Designing a helical minibinder against a bacterial DksA/TraR zinc finger protein

A largely helical surface that mixes acidic, basic and nonpolar side chains poses a problem of balance: a binder must cover the nonpolar parts without burying charges that have no partner. The site studied here, on a bacterial DksA/TraR C4-type zinc finger domain-containing protein, is such a surface.

Target sequence: MMTAEEKSVIRKRVRHEIQTLRESIETLTDLISDDEVQSDANDWFTSKENTGKEINKQALVKAKQRLKILNEVLKRIDSPAYGICTVCKKPIPFERMKAMPTATRCLSCG

Starting minibinder, 74 residues: MTLEEFLRQKRELYDEFIYYVRSQYDYLNYQAEENGDLSPILADDAEEIAFIAYIYYLNYLRRLRRLYKRYKRS

Folding the sequences together gives this model.
């Protein structure tokens, strides 16, 4: 299975991403609020502005969801089951877990 | 802060951003070397990589804005 050192690498990257997400959530919240205050016309320019606002609203939802998932990763990372494919029950390669710490399936089962 | 120090810190912010974005491709490089060709990327992995890159980019822009404000106040 993964070694203690391999889990330490993943834990450090996950903690860094959590901090980055928190800061980006603040930025996304600010971007969404600015768009709402400035909108005053119903034309195709307004539709374009709403598209950018909608993209940032979806990104905010996804960022909050990912933050929750990464915190669950931190709770589970010391478990023997962490890094085991839920379908085939074989270890997921360390390089995949390092790149995708949220992965629950190997590439063959994914 | 001096202009020289501002430019140095600006470079460090960019280098940090690039470091974390590139780390998303470490697995792709591993697969290419292992198989001798490009393996298909799962659609979910591609979406995750793009989203993470956007998140790190927003963080980079936020940090750059804060750095610029400190430079202007010095």
């Amino acid at each position: 299975m993964m070694t203690a050192e391999e889990k330490s690498v993943i834990r450090k990257r996950v903690r860094h991403e959590i901090q980055t997400l928190r800061e980006s959530i603040e930025t996304l919240t600010d971007l969404i609020s600015d768009d709402e205050v400035q909108s005053d016309a119903n034309d195709w320019f307004t539709s374009k502005e709403n598209t950018g606002k909608e993209i940032n609203k979806q990104a905010l939802v996804k960022a909050k969801q990912r933050l929750k998932i990464l915190n669950e990763v931190l709770k589970r990372i010391d478990s023997p089951a962490y890094g085991i494919c839920t379908v085939c029950k074989k270890p997921i390669p360390f390089e995949r877990m390092k790149a995708m710490p949220t992965a629950t399936r190997c590439l063959s089962c994914g | 802060m001096t202009l020289e120090e501002f430019l140095r810190q600006k470079r460090e912010l960019y280098d940090e951003f690039i470091y974390y974005v590139r780390s998303q491709y470490d697995y792709l490089n591993y697969q290419a070397e292992e198989n001798g060709d490009l393996s298909p990327i799962l659609a979910d992995d591609a979406e995750e990589i793009a989203f993470i890159a956007y998140i790190y980019y927003l963080n980079y822009l936020r940090r750059l804005r804060r750095l610029y404000k400190r430079y202007k106040r010095s």

All structures and binding effects here are computed, and experiments might show otherwise. Each design is made from, and compared with, the best design so far, and mutated positions always belong to the binder.

1. Changing E to Q at position 48 improves predicted target engagement. The glutamate forms a salt bridge with target R66 and a hydrogen bond to T102, whereas glutamine hydrogen-bonds to R66 and rests against it and M100. Binder Y27 also gains contacts with target R96 and M100. A formal charge appears unnecessary here, and the mutation is carried forward.

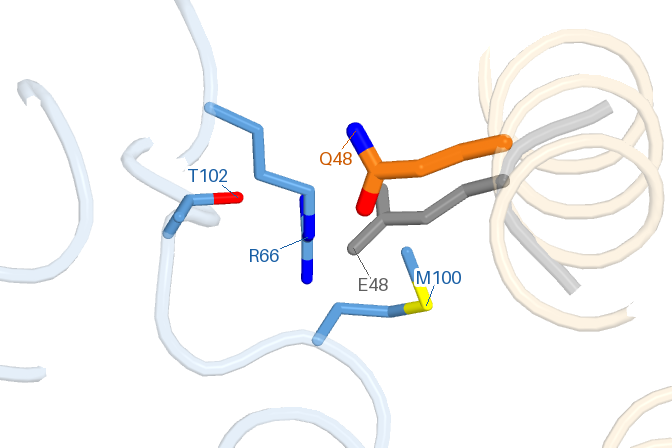
E to Q at position 48, with the old side chain gray, the new one orange, and target R66, M100 and T102 blue. Only one of the repeated predictions is pictured each time, with dashes for its possible hydrogen bonds; the text goes by what most predictions agree on, which may be fewer bonds.

2. The variant with F to M at position 51 is predicted to bind far worse and is dropped. The phenyl ring, on the binder's second helix, lies against target A59, K62 and A63. With methionine, the model finds no reliable placement for the binder, suggesting that a flexible nonpolar chain cannot replace the broad, rigid ring.

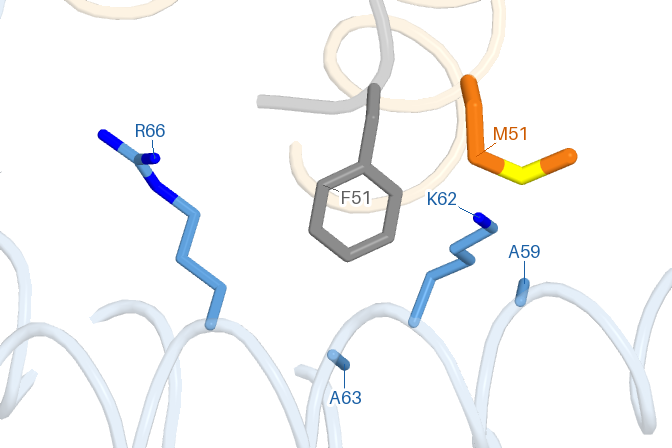
F to M at position 51, with target A59, K62, A63 and R66.

3. Our model estimates that F to A at position 51 greatly diminishes binding. Again no dependable complex emerges, and phenylalanine stays. A methyl group is probably too small to cover the target's A59 and A63.

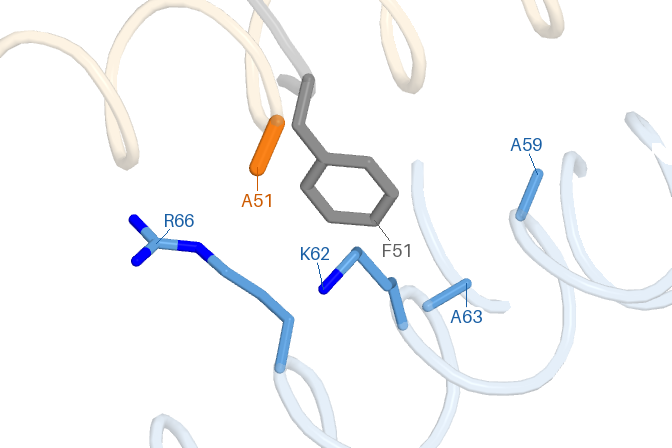
F to A at position 51, beside target A59, K62, A63 and R66.

4. Once Q to M at position 31, I to A at position 41 and L to I at position 58 are in the sequence, predicted affinity is higher. Binder M31 retains the contact with target L107, and A41 still touches L107 and G110. Position 58 shifts from target L28 to S24 and T27. The nonpolar surfaces may fit better, but no single mutation can be credited, and all three are kept.

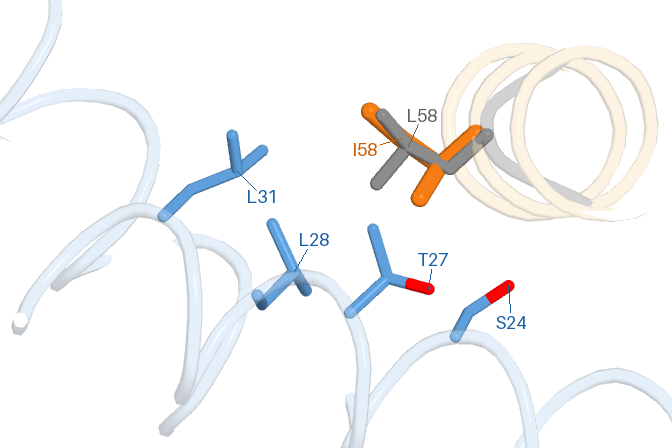
L to I at position 58, with target S24, T27, L28 and L31.

5. Changing F to K at position 51 sharply reduces predicted engagement and is rejected. The ring touches target A59, K62, A63 and R66, while lysine holds no lasting contact. It plausibly suffers both from losing the ring and from bringing positive charge toward target K62 and R66.

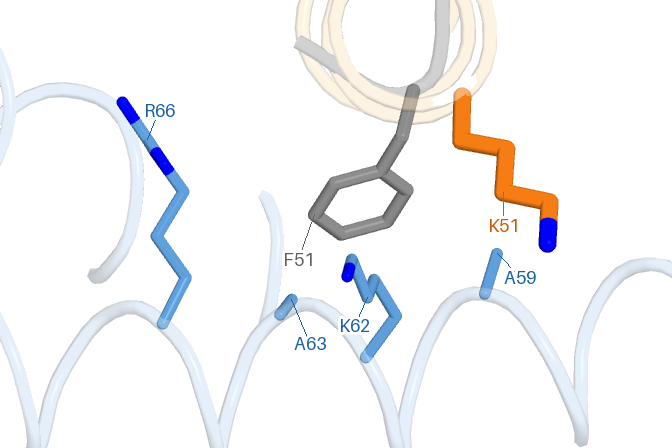
F to K at position 51, near target A59, K62, A63 and R66.

6. The variant with E to R at position 34 shows no clear gain or loss in predicted binding and is not adopted. Neither side chain at this first-helix position contacts the target steadily, which may explain why reversing the charge matters so little.

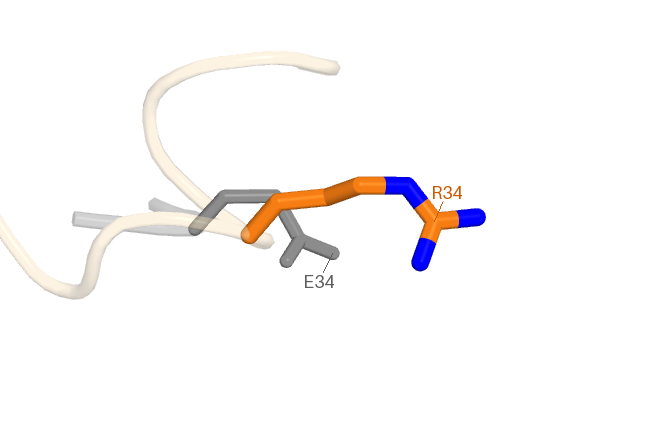
E to R at position 34, with no target residue near enough to be drawn.

7. Our model estimates that E to R at position 47 leaves binding about the same. Glutamate only grazes target K62, and arginine finds no stable partner. Opposite charges in such marginal contact seem to contribute little. Binder E47 remains.

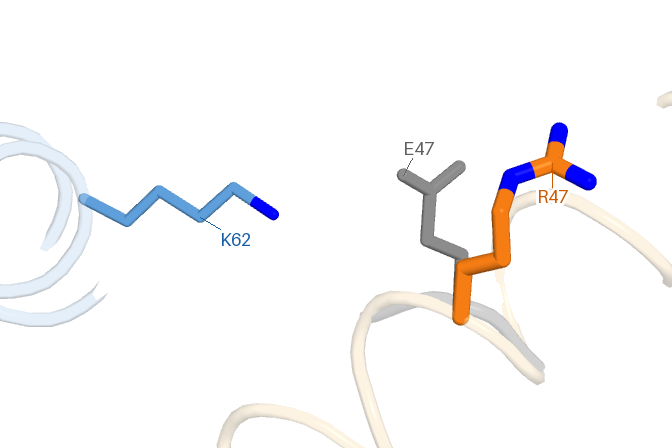
E to R at position 47, beside target K62.

8. With L to W at position 42, affinity is expected to be essentially unchanged. Leucine rests against target L107, which the larger tryptophan merely brushes. A salt bridge appears elsewhere, between binder R65 and target D43, without net benefit, so leucine is retained.

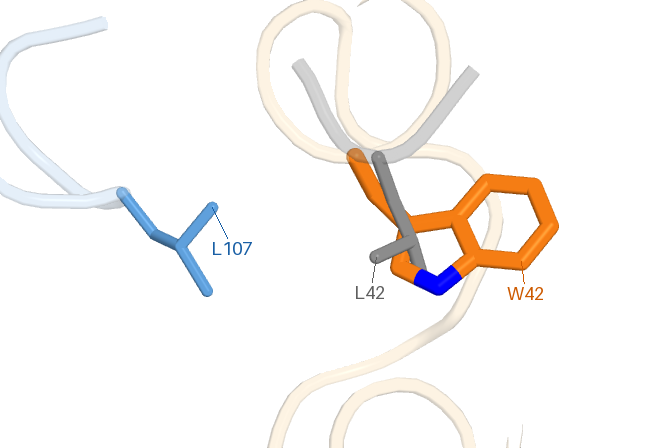
L to W at position 42, beside target L107.

9. Together, Y to W at position 20, Y to D at position 27 and L to V at position 42 strongly reduce predicted engagement. Binder Y27 spreads across target E95, R96, A99 and M100 and hydrogen-bonds to R96, but aspartate reaches only A99. Binder V42 loses target L107, while W20 adds contact with target R13 and a hydrogen bond to H16. Losing the ring at position 27 is a plausible cause, though it is not isolated. None is kept.

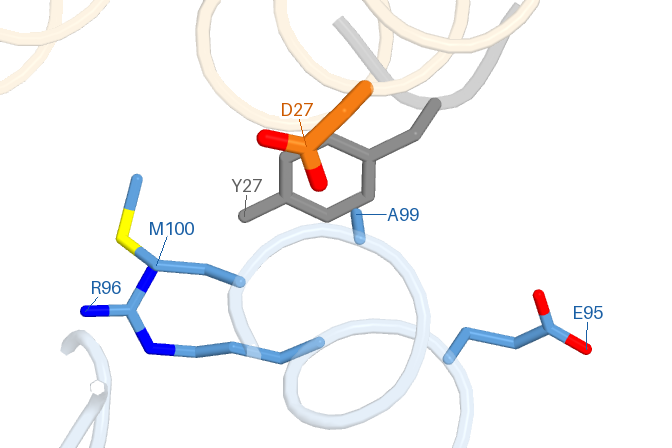
Y to D at position 27, with target E95, R96, A99 and M100.

10. The variant with N to I at position 35, D to W at position 45 and I to E at position 52 is predicted to bind far worse and is discarded. Beforehand, binder N35 skims target L107, D45 pairs with target R96 and touches M100, and I52 leans on target R66. Afterwards there is no trustworthy complex to inspect. Replacing a salt bridge with a bulky ring could be responsible, as could putting charge where isoleucine was.

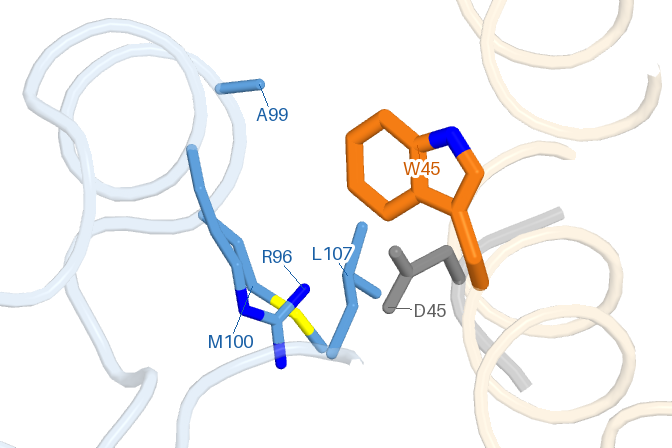
D to W at position 45, with target R96, A99, M100 and L107.

11. Our model estimates that F to M at position 51, N to D at position 59 and R to V at position 63 greatly diminish binding. Binder M51 keeps target A59 and K62 but loses A63 and R66. Where N59 hydrogen-bonds to target E23, aspartate sets a like charge beside it, despite a new hydrogen bond to T27. Binder V63 gives up a marginal contact with target E23. Methionine alone is already very costly in design 2, so the others' effects are uncertain. The set is dropped.

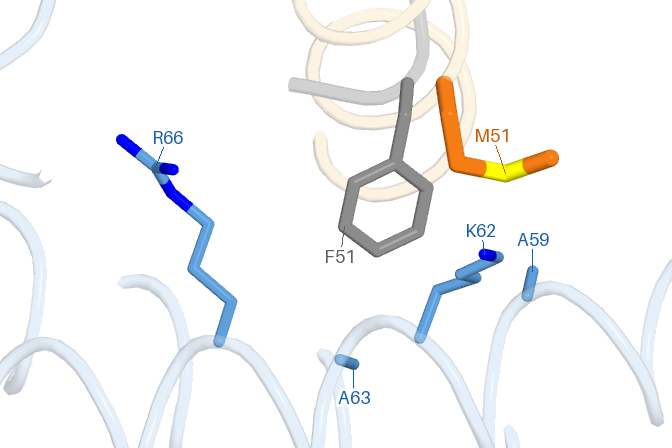
F to M at position 51, facing target A59, K62, A63 and R66.

12. Once Y to R at position 56 is in the sequence, predicted affinity is higher. Tyrosine lies against target H16, E17 and T20, whereas arginine hydrogen-bonds to H16 and forms a salt bridge with E17. Binder E16 and Y20 also gain contacts with target H16 and R13, respectively. Charge complementarity probably suits this polar patch, and the mutation is carried forward.

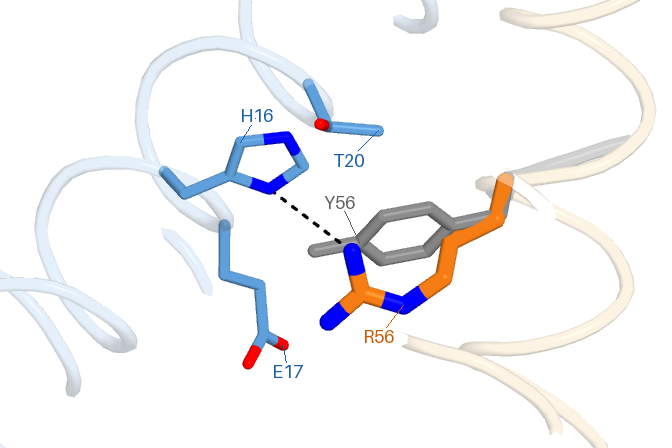
Y to R at position 56, with target H16, E17 and T20.

13. Combining Q to Y at position 24, R to Y at position 56 and I to V at position 58 gives predicted engagement comparable to the best design so far. Position 56 loses its salt bridge with target E17, while Y24 gains a hydrogen bond to that residue in place of glutamine's bond to the target A99 backbone. Binder V58 preserves contact with target S24, T27 and L28. Gains may offset losses, and none of the mutations is adopted.

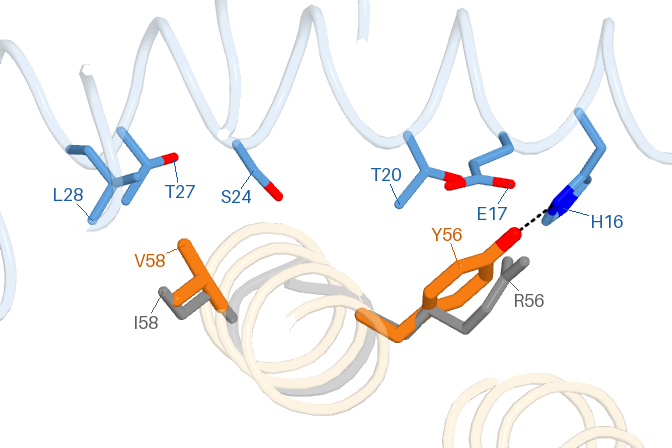
I to V at position 58 and R to Y at position 56, with target H16, E17, T20, S24, T27 and L28.

14. The variant with Q to E at position 48 is predicted to bind about equally well, so glutamine stays. Both residues now touch target M100 and hydrogen-bond to T102, and glutamate restores the salt bridge with R66. The advantage of glutamine in design 1 may therefore depend on the surrounding sequence.

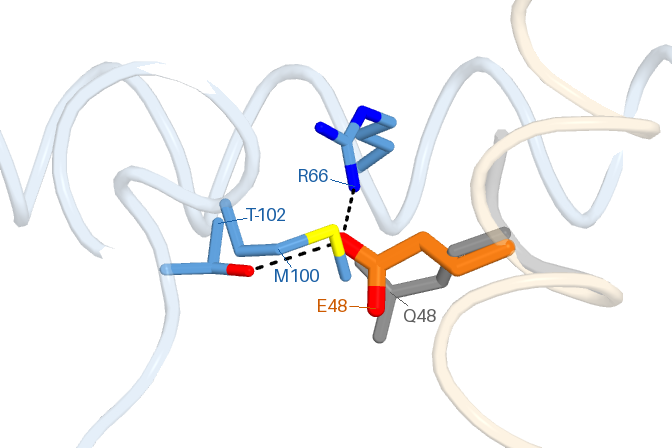
Q to E at position 48, with target R66, M100 and T102.

15. Our model estimates that D to E at position 45 diminishes binding. Either acid pairs with target R96 and touches M100, but binder A41 now loses target L107 and G110, and Q48 its hydrogen bond to target R66. The extra methylene may displace neighbouring parts of the helix. Aspartate is retained.

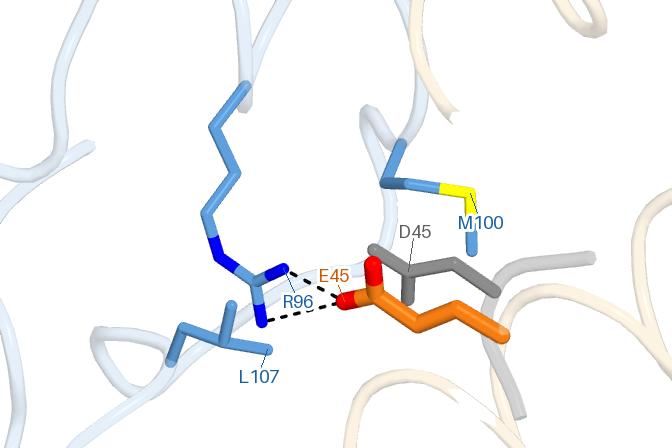
D to E at position 45, with target R96, M100 and L107.

16. With A to G at position 41, affinity is expected to be much lower. Alanine's contacts with target L107 and G110 give way to a hydrogen bond between the glycine and L107 backbones. Removing the methyl group may cost both packing and helix stability, and the mutation is rejected.

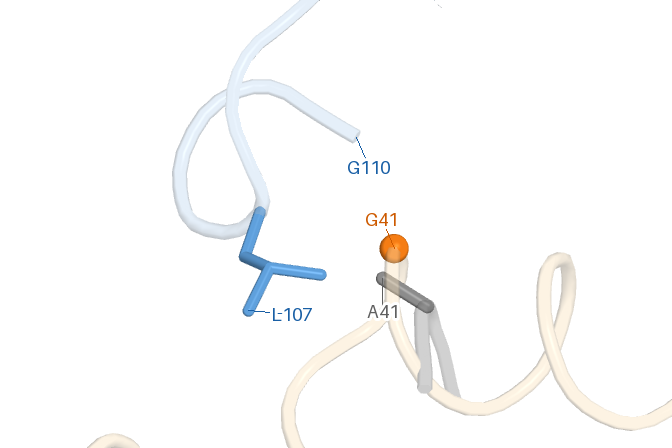
A to G at position 41, with target L107 and G110.

17. Together, E to R at position 16, Q to N at position 24 and D to Q at position 45 severely reduce predicted engagement. The original residues bond to target H16, the A99 backbone and R96, respectively, and the mutant cannot be placed reliably. Neutralizing position 45 is a reasonable suspect, but the effects cannot be separated. All are discarded.

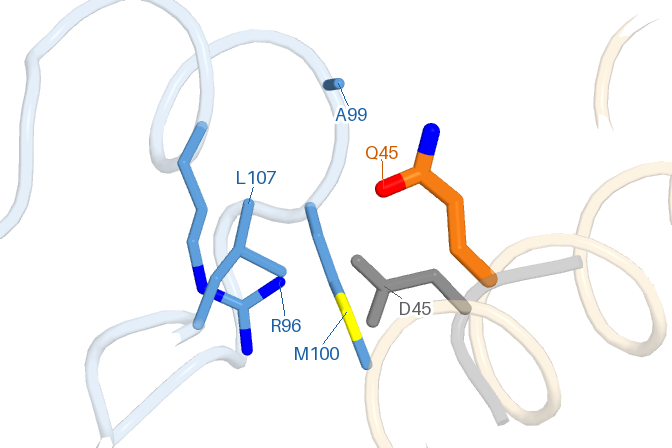
D to Q at position 45, with target R96, A99, M100 and L107.

18. The variant with A to L at position 41 is predicted to bind far worse and is dropped. Leucine keeps target L107 and G110 and also reaches R96, yet binder Q24, L42 and Q48 lose contacts with target A99, L107 and T102, respectively. Because the equally large isoleucine occupies this position in earlier designs, leucine's shape or its sequence context may matter more than size alone.

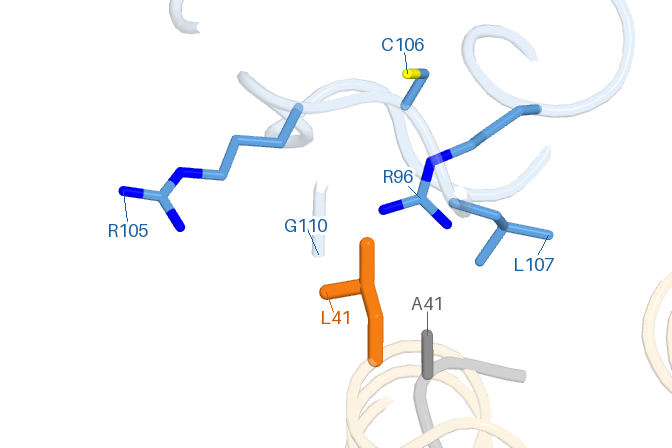
A to L at position 41, with target R96, R105, C106, L107 and G110.

The best design overall is design 12, which has a confidently modelled interface and is predicted to bind far better than the start. It carries Q to M at position 31, I to A at position 41, E to Q at position 48, Y to R at position 56 and L to I at position 58.

Final sequence: MTLEEFLRQKRELYDEFIYYVRSQYDYLNYMAEENGDLSPALADDAEQIAFIAYIRYINYLRRLRRLYKRYKRS

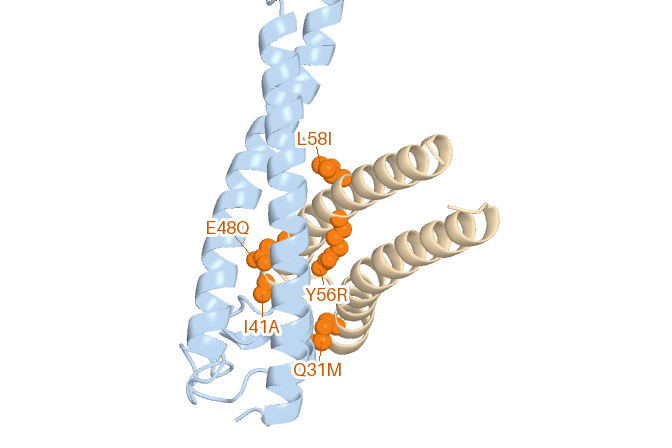
The whole final complex, with the target pale blue, the binder pale orange and side chains that differ from the start as orange spheres.

Against this target, the predictions favor phenylalanine at binder position 51 over target A59, K62 and A63, a short acid at position 45 for target R96, and alanine at position 41 against target L107 and G110. They also favor arginine at position 56 for target H16 and E17, while position 48 accepts glutamine or glutamate beside target R66 in the final sequence. Tyrosine at position 27 and nonpolar residues at positions 31 and 58 are supported less directly, through combined mutations. Charge reversal at positions 34 and 47 and added bulk at position 42 offer no predicted gain. The substitutions the predictions most clearly advise against are methionine, alanine or lysine at position 51, glycine or leucine at position 41, and a longer acid at position 45.